Engineer: The target is ribosomal protein S18-alanine N-acetyltransferase from an unclassified Mesosutterella: MSAAFTLRDMTAGDLPAVMAIELEAFESPWTLADYRSALAGRSRCRVAVDPDGALLGYCVTGQALDEAEVYTIAVSPRARRRGVGRALLRDFFSFSKAGGVSRIFLEVRPSNAAARSLYAGEGFVQVGRRRGYYSCANGGREDALIMERSEPDAA

The starting minibinder is: MKIFLTKEEFDAMSPGLQKRAIFDLLAFVREKLDAGEPVAAETMEALNQLYVMLKEEMEEEPGNSRIEYLYRLVKELREQNERLLQ

Structure prediction before any mutation:
């Protein structure tokens, strides 16, 4: 389905739909206040929407010097396998390249096979591991894989 | 919105929010220093707390290139601020 969704800047009006996806997607969700502060601050907040304006996914990112990072990314369960996650990442890559970023980082749970497959397909490689970085709903902890995407011809 | 945090506030944040807090701090400090302005004492305190945390993490996870990079960056920002105060 060509033109099945478009990307744009997140607005405060998107936040109810963002929170609906957030609470469904994450064991340690951001709060509404966290998203409001991201919109008011230095973060780049993007959404994917269908032609009817329904929220399909979102990505919040940041940059410091020549590094950038994905703080959170989510796709609605009802919009999976439509390339939304890839589109959000590639939008971020283009923005980061234009801003002089040479290295992009993210963290991912080892148990999140879909995200790991997406990231590997988009050129991320594992460069580290943090023990017990993520909390789990059962009170346990899960490591984080630290993933890097380098831009050798960032010009 | 607060640019720097107490350690208690930082430790209570989810991982993505912790990273945002670090990057917001670094970007703010860089912006001030590039403008030739030393940062306020409260901001320097937050940067010093990050420096100590990164040093400890670097000692616990030797060879983690991401932690080493952030440690060096924070060290350089602290040194630049000191030069502006002279």
């Amino acid at each position: 389905m060509s033109a099945a969704f478009t990307l744009r800047d997140m607005t405060a009006g998107d936040l109810p739909a963002v929170m609906a996806i957030e609470l469904e997607a994450f064991e340690s969700p951001w709060t509404l206040a966290d998203y409001r502060s991201a919109l008011a601050g230095r973060s780049r907040c993007r959404v994917a929407v269908d032609p009817d304006g329904a929220l399909l996914g979102y990505c919040v990112t940041g940059q410091a010097l020549d590094e950038a990072e994905v703080y959170t990314i989510a796709v609605s369960p009802r919009a999976r396998r439509r390339g939304v996650g890839r589109a959000l990442l590639r939008d971020f890559f283009s923005f980061s390249k234009a801003g002089g970023v040479s290295r992009i980082f993210l963290e991912v749970r080892p148990s999140n096979a879909a995200a790991r497959s997406l990231y590997a397909g988009e050129g991320f490689v594992q460069v580290g591991r943090r023990r017990g970085y993520y909390s789990c709903a059962n009170g346990g902890r899960e490591d984080a894989l630290i993933m890097e995407r380098s831009e050798p011809d960032a010009a | 919105m607060k640019i720097f945090l107490t350690k208690e506030e930082f430790d209570a944040m989810s991982p993505g929010l912790q990273k945002r807090a670090i990057f917001d701090l670094l970007a703010f400090v860089r912006e001030k220093l590039d403008a030739g302005e030393p940062v306020a004492a409260e901001t320097m305190e937050a940067l010093n707390q990050l420096y100590v945390m990164l040093k400890e993490e670097m000692e616990e996870e030797p060879g983690n290139s991401r932690i080493e990079y952030l440690y060096r960056l924070v060290k350089e920002l602290r040194e630049q601020n000191e030069r502006l105060l002279q």

Where do they meet?

Analyst: Binder helix 2 lies against target W30, Y71, R42 and the stretch from Q63 to E69. Helix 4 meets target L65, F105 and the acidic D66, E67 and E69. The structures and every change in binding are computed, not measured.

Engineer: What does R66Y do? Binder R66 forms salt bridges with target E67 and E69 and rests against F105.

Analyst: Predicted affinity holds level, so the start remains the working design. Tyrosine gives up the bridges but touches target F105 and I146, so hydrophobic contact may offset the lost charge pairing.

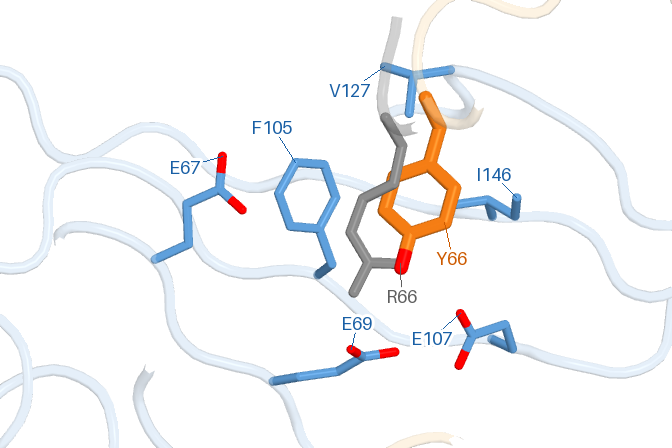
R66Y near target E67, E69, F105 and I146, with the old side chain gray, the new one orange and target residues blue. Only one of the repeated predictions is pictured each time, with dashes for its possible hydrogen bonds; the description keeps to bonds found in a majority of the models.

Engineer: And F23Y+E61W? Binder F23 sits against target Q63, A64, A68, E69 and Y71, while binder E61 grazes target R129 and R130.

Analyst: The pair leaves predicted affinity about the same and is not kept. Y23 adds a hydrogen bond to target E67, and W61 lies along target R129 to R131. These extra contacts bring no evident benefit.

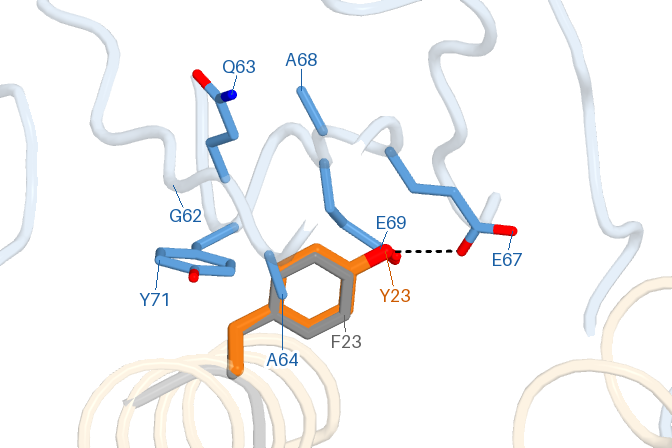
F23Y with target Q63, A64, E67, A68, E69 and Y71.

Engineer: What if F23K replaces that same ring?

Analyst: Again predicted affinity hardly moves, and F23 stays. Lysine retains most of the ring's neighbors and forms a salt bridge with target E67. Its long hydrocarbon stem and charged tip together seem an adequate substitute.

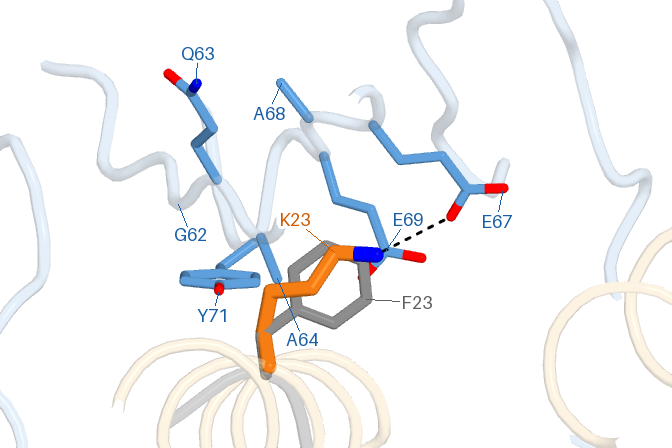
F23K among target Q63, A64, E67, E69 and Y71.

Engineer: Take D24Q+Y69N. Binder D24 touches target R42, and binder Y69 hydrogen-bonds to target D66 and leans on E67.

Analyst: Predicted affinity falls, and the candidate is dropped. Q24 only skims target R42 and S43, and N69 scarcely reaches target E67 and R103. Either loosened contact could be responsible.

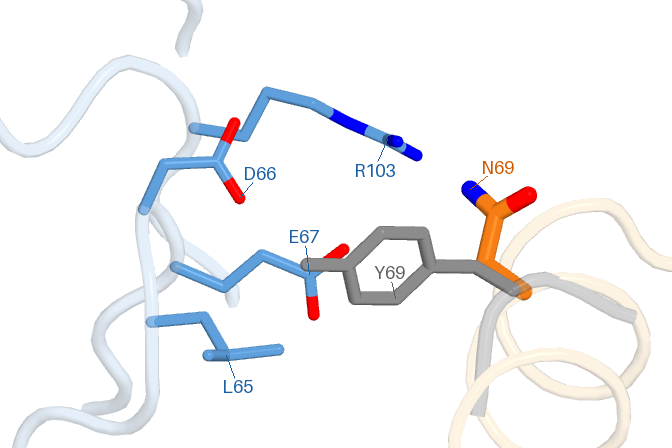
Y69N beside target D66, E67 and R103.

Engineer: How about F23M+Y69S, replacing both the ring near target Y71 and the ring near target D66?

Analyst: Predicted affinity rises, making this the working design. M23 keeps the phenylalanine's neighbors, S69 hydrogen-bonds to target E67 and R103, and binder R66 gains contact with target I146. A flexible hydrophobic chain and a small hydroxyl may let the helices settle better, though this candidate cannot divide the credit.

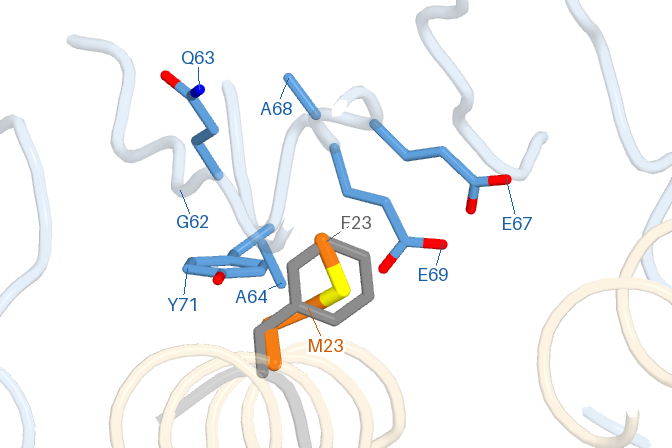
F23M with target Q63, A64, A68, E69 and Y71.

Engineer: What happens with R20H+L26K? Binder R20 contacts target W30, A38 and Y71 and hydrogen-bonds to S37 and the D34 backbone. Binder L26 brushes target A64 and L65.

Analyst: Predicted affinity falls sharply, and neither mutation is kept. The complex has no reliable modelled arrangement, so there are no contacts to interpret. A rigid ring at binder 20 or a new charge near target L65 might be at fault.

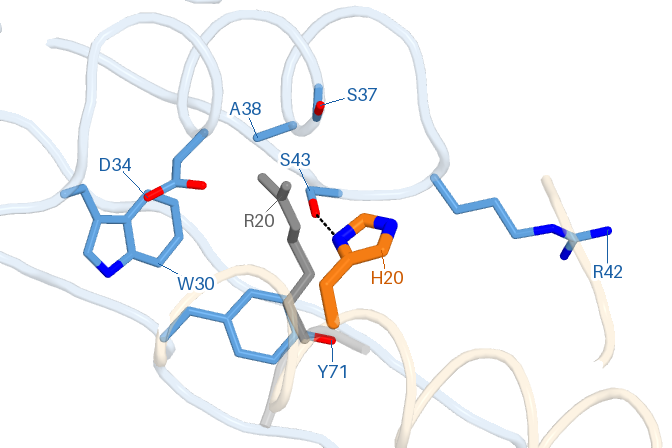
R20H near target W30, D34, S37, A38 and Y71.

Engineer: And R20V alone, at that same arginine?

Analyst: With valine, predicted affinity rises, and it joins the working design. V20 loses the hydrogen bonds but still touches target W30 and Y71. Binder K19 gains a salt bridge to target E69, and binder D24 a hydrogen bond to the target R42 backbone, although a few other contacts go. A compact hydrophobic group probably serves these aromatics without needing to accommodate a long, charged chain.

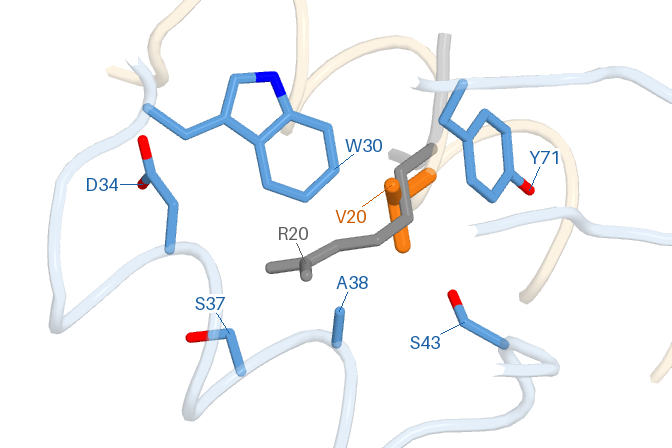
R20V with target W30, D34, S37 and Y71.

Engineer: Binder F28 lies against target R42. What does F28E do?

Analyst: Predicted affinity is essentially unchanged, so F28 remains. Glutamate could pair with arginine, but here it makes only glancing contact and forms no salt bridge.

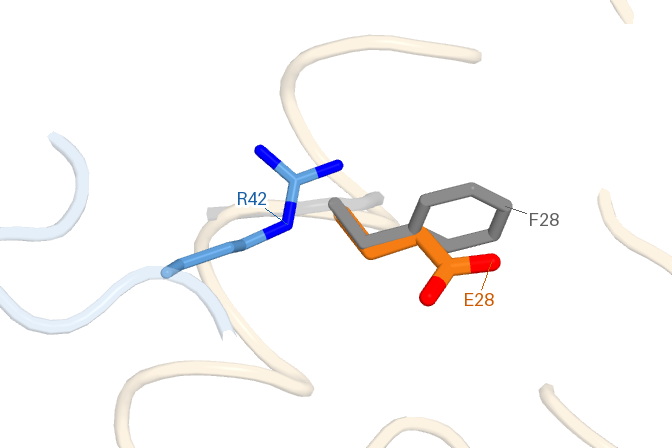
F28E next to target R42.

Engineer: What about the loop mutations S14P+N64S? Binder S14 hydrogen-bonds to target D34, and binder N64 lightly touches target R129, R130 and I146.

Analyst: Predicted affinity falls steeply, and the working design stands. P14 loses that bond, S64 just brushes target V127 and I146, and binder D24 loses its bond to the target R42 backbone. Proline has no hydrogen-bond donor and restricts the backbone, making it a plausible cause, but it is not isolated.

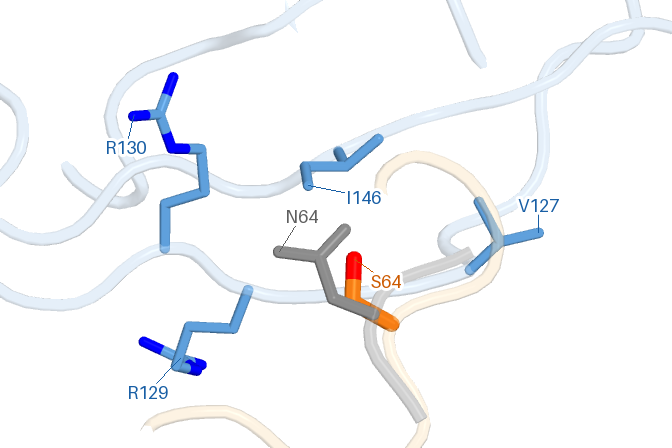
N64S near target V127, R129, R130 and I146.

Engineer: Consider M1S+A27L. Binder M1 touches target G41, and binder A27 touches target A64.

Analyst: There is a large fall in predicted affinity, so both are discarded. S1 makes no lasting contact, L27 meets target R42 instead of A64, and binder R72 loses its salt bridge to target D66. Leucine may be too bulky, or the lost methionine may matter.

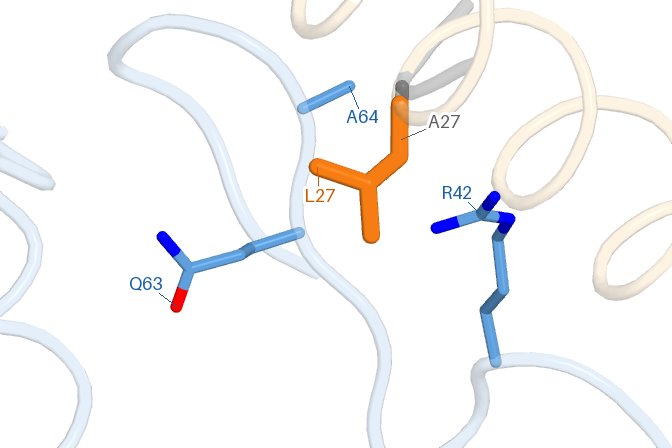
A27L with target R42, Q63 and A64.

Engineer: And V20F+R72K? Binder V20 meets target W30 and Y71. Binder R72 bridges to target D66 and E67, close to the like-charged R103.

Analyst: Predicted affinity falls heavily, with no trustworthy placement of the binder, and the pair is set aside. As with histidine, a ring at binder 20 may not fit, but both rings come with a second mutation, so that remains a guess.

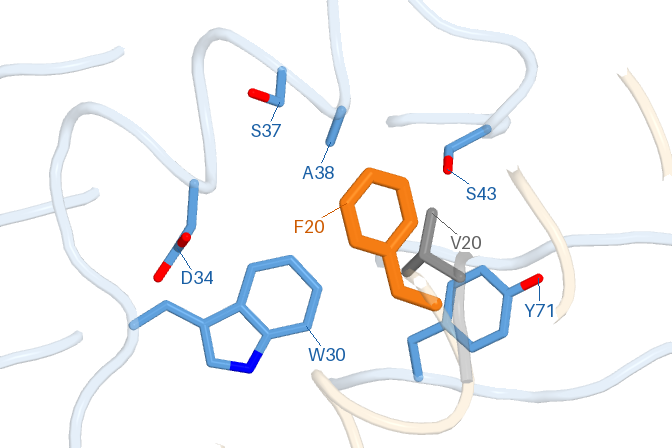
V20F near target W30, S37, A38 and Y71.

Engineer: Binder L77 rests against target L65. How does L77R fare?

Analyst: Predicted affinity falls a long way, and leucine stays. Arginine still reaches target L65, but binder S65 loses contact with target V127. Putting a charge into a leucine-to-leucine contact is probably costly.

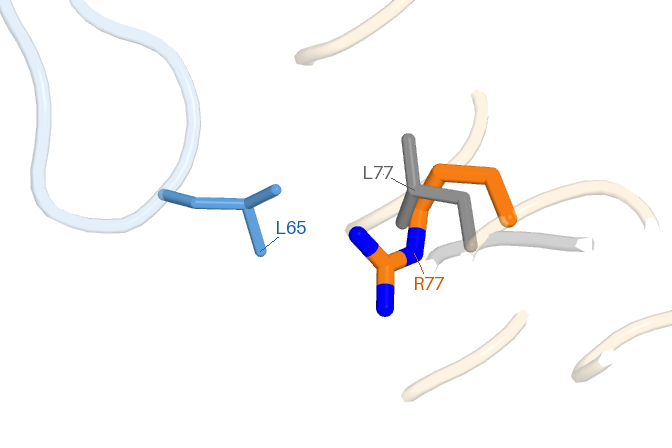
L77R beside target L65.

Engineer: What about S69T? Binder S69 hydrogen-bonds to target E67 and touches F105.

Analyst: Predicted affinity falls, so serine is retained. Threonine touches both residues, but its hydrogen bond goes to target R103 instead. The extra methyl may steer the hydroxyl away from target E67. New salt bridges from binder E57 and E61 to target R130 do not compensate.

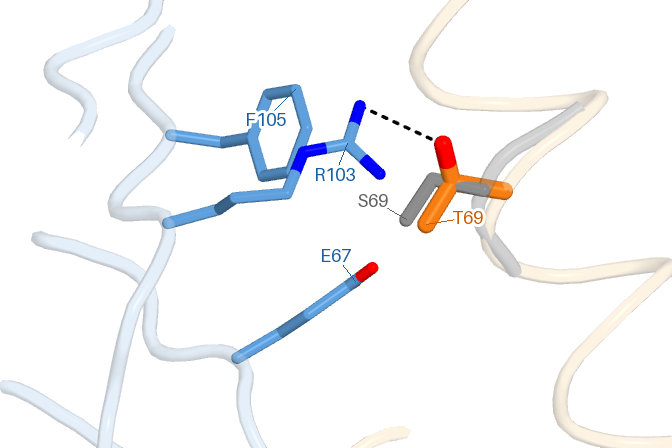
S69T with target E67, R103 and F105.

Engineer: And M23Q? The binder's methionine now contacts target Q63, A64, A68 and Y71.

Analyst: The fall in predicted affinity is large, and M23 stays. Glutamine touches target G62 and Y71 and hydrogen-bonds to the Q63 backbone, but leaves A64 and A68. Binder V20 also loses target Y71. The amide apparently offers too little nonpolar surface, whereas lysine has a longer stem and a salt bridge.

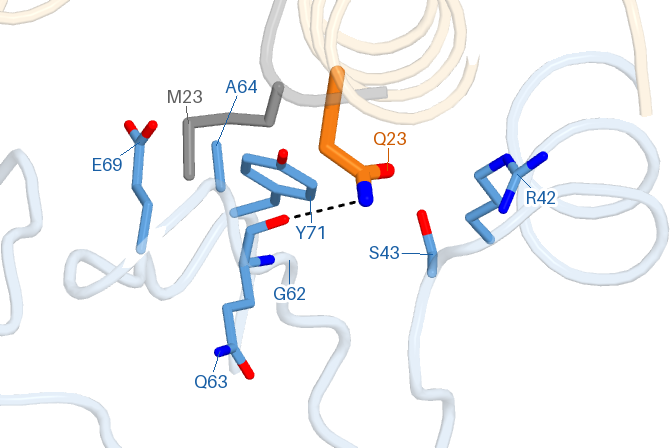
M23Q among target G62, Q63, A64 and Y71.

Engineer: What does S69Y do, restoring tyrosine where the binder's serine meets target E67 and F105?

Analyst: Predicted affinity falls sharply, and the reversal is not adopted. Tyrosine hydrogen-bonds to target D66 and touches E67 and R103, while binder R72 loses its bridge to target D66 and binder R66 loses target I146. The ring seems to displace helix 4's other contacts, which suggests serine contributed to the earlier paired gain.

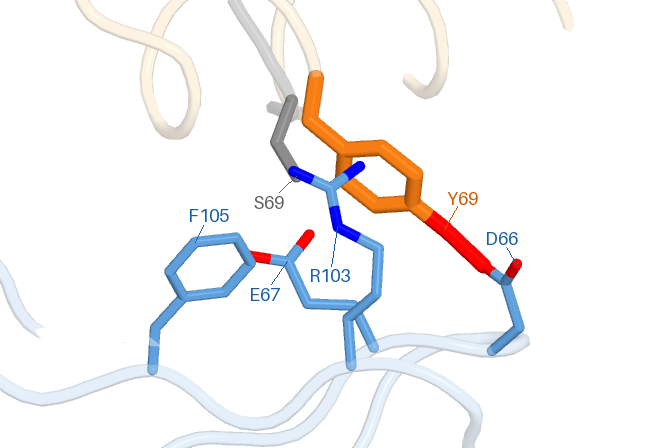
S69Y with target D66, E67, R103 and F105.

Engineer: Which design comes out best?

Analyst: The one carrying R20V+F23M+Y69S, with predicted affinity far above the start and a confidently modelled interface: MKIFLTKEEFDAMSPGLQKVAIMDLLAFVREKLDAGEPVAAETMEALNQLYVMLKEEMEEEPGNSRIESLYRLVKELREQNERLLQ

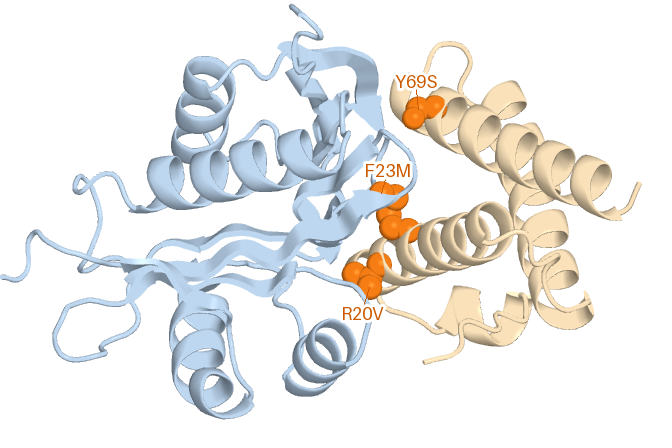
The final complex, with the target pale blue, the binder pale orange and side chains that differ from the start as orange spheres.

Engineer: So what does this target want from a binder?

Analyst: On helix 2, the predictions favor a compact hydrophobic residue at 20 against target W30 and Y71, and ample nonpolar surface at 23, such as methionine, against target A64, A68 and Y71. Around them, binder K19 pairs with target E69 and E107, while binder D24 and E31 engage target R42.

On helix 4, they favor serine at 69 beside target E67 and leucine at 77 against target L65. Binder R66 and R72 complement the acidic target patch, though tyrosine does about as well at 66.

They disfavor glutamine at binder 23, threonine or tyrosine at 69, and arginine at 77. Rings at 20, proline at 14 and bulk at 27 also look risky, but that evidence comes only from paired mutations.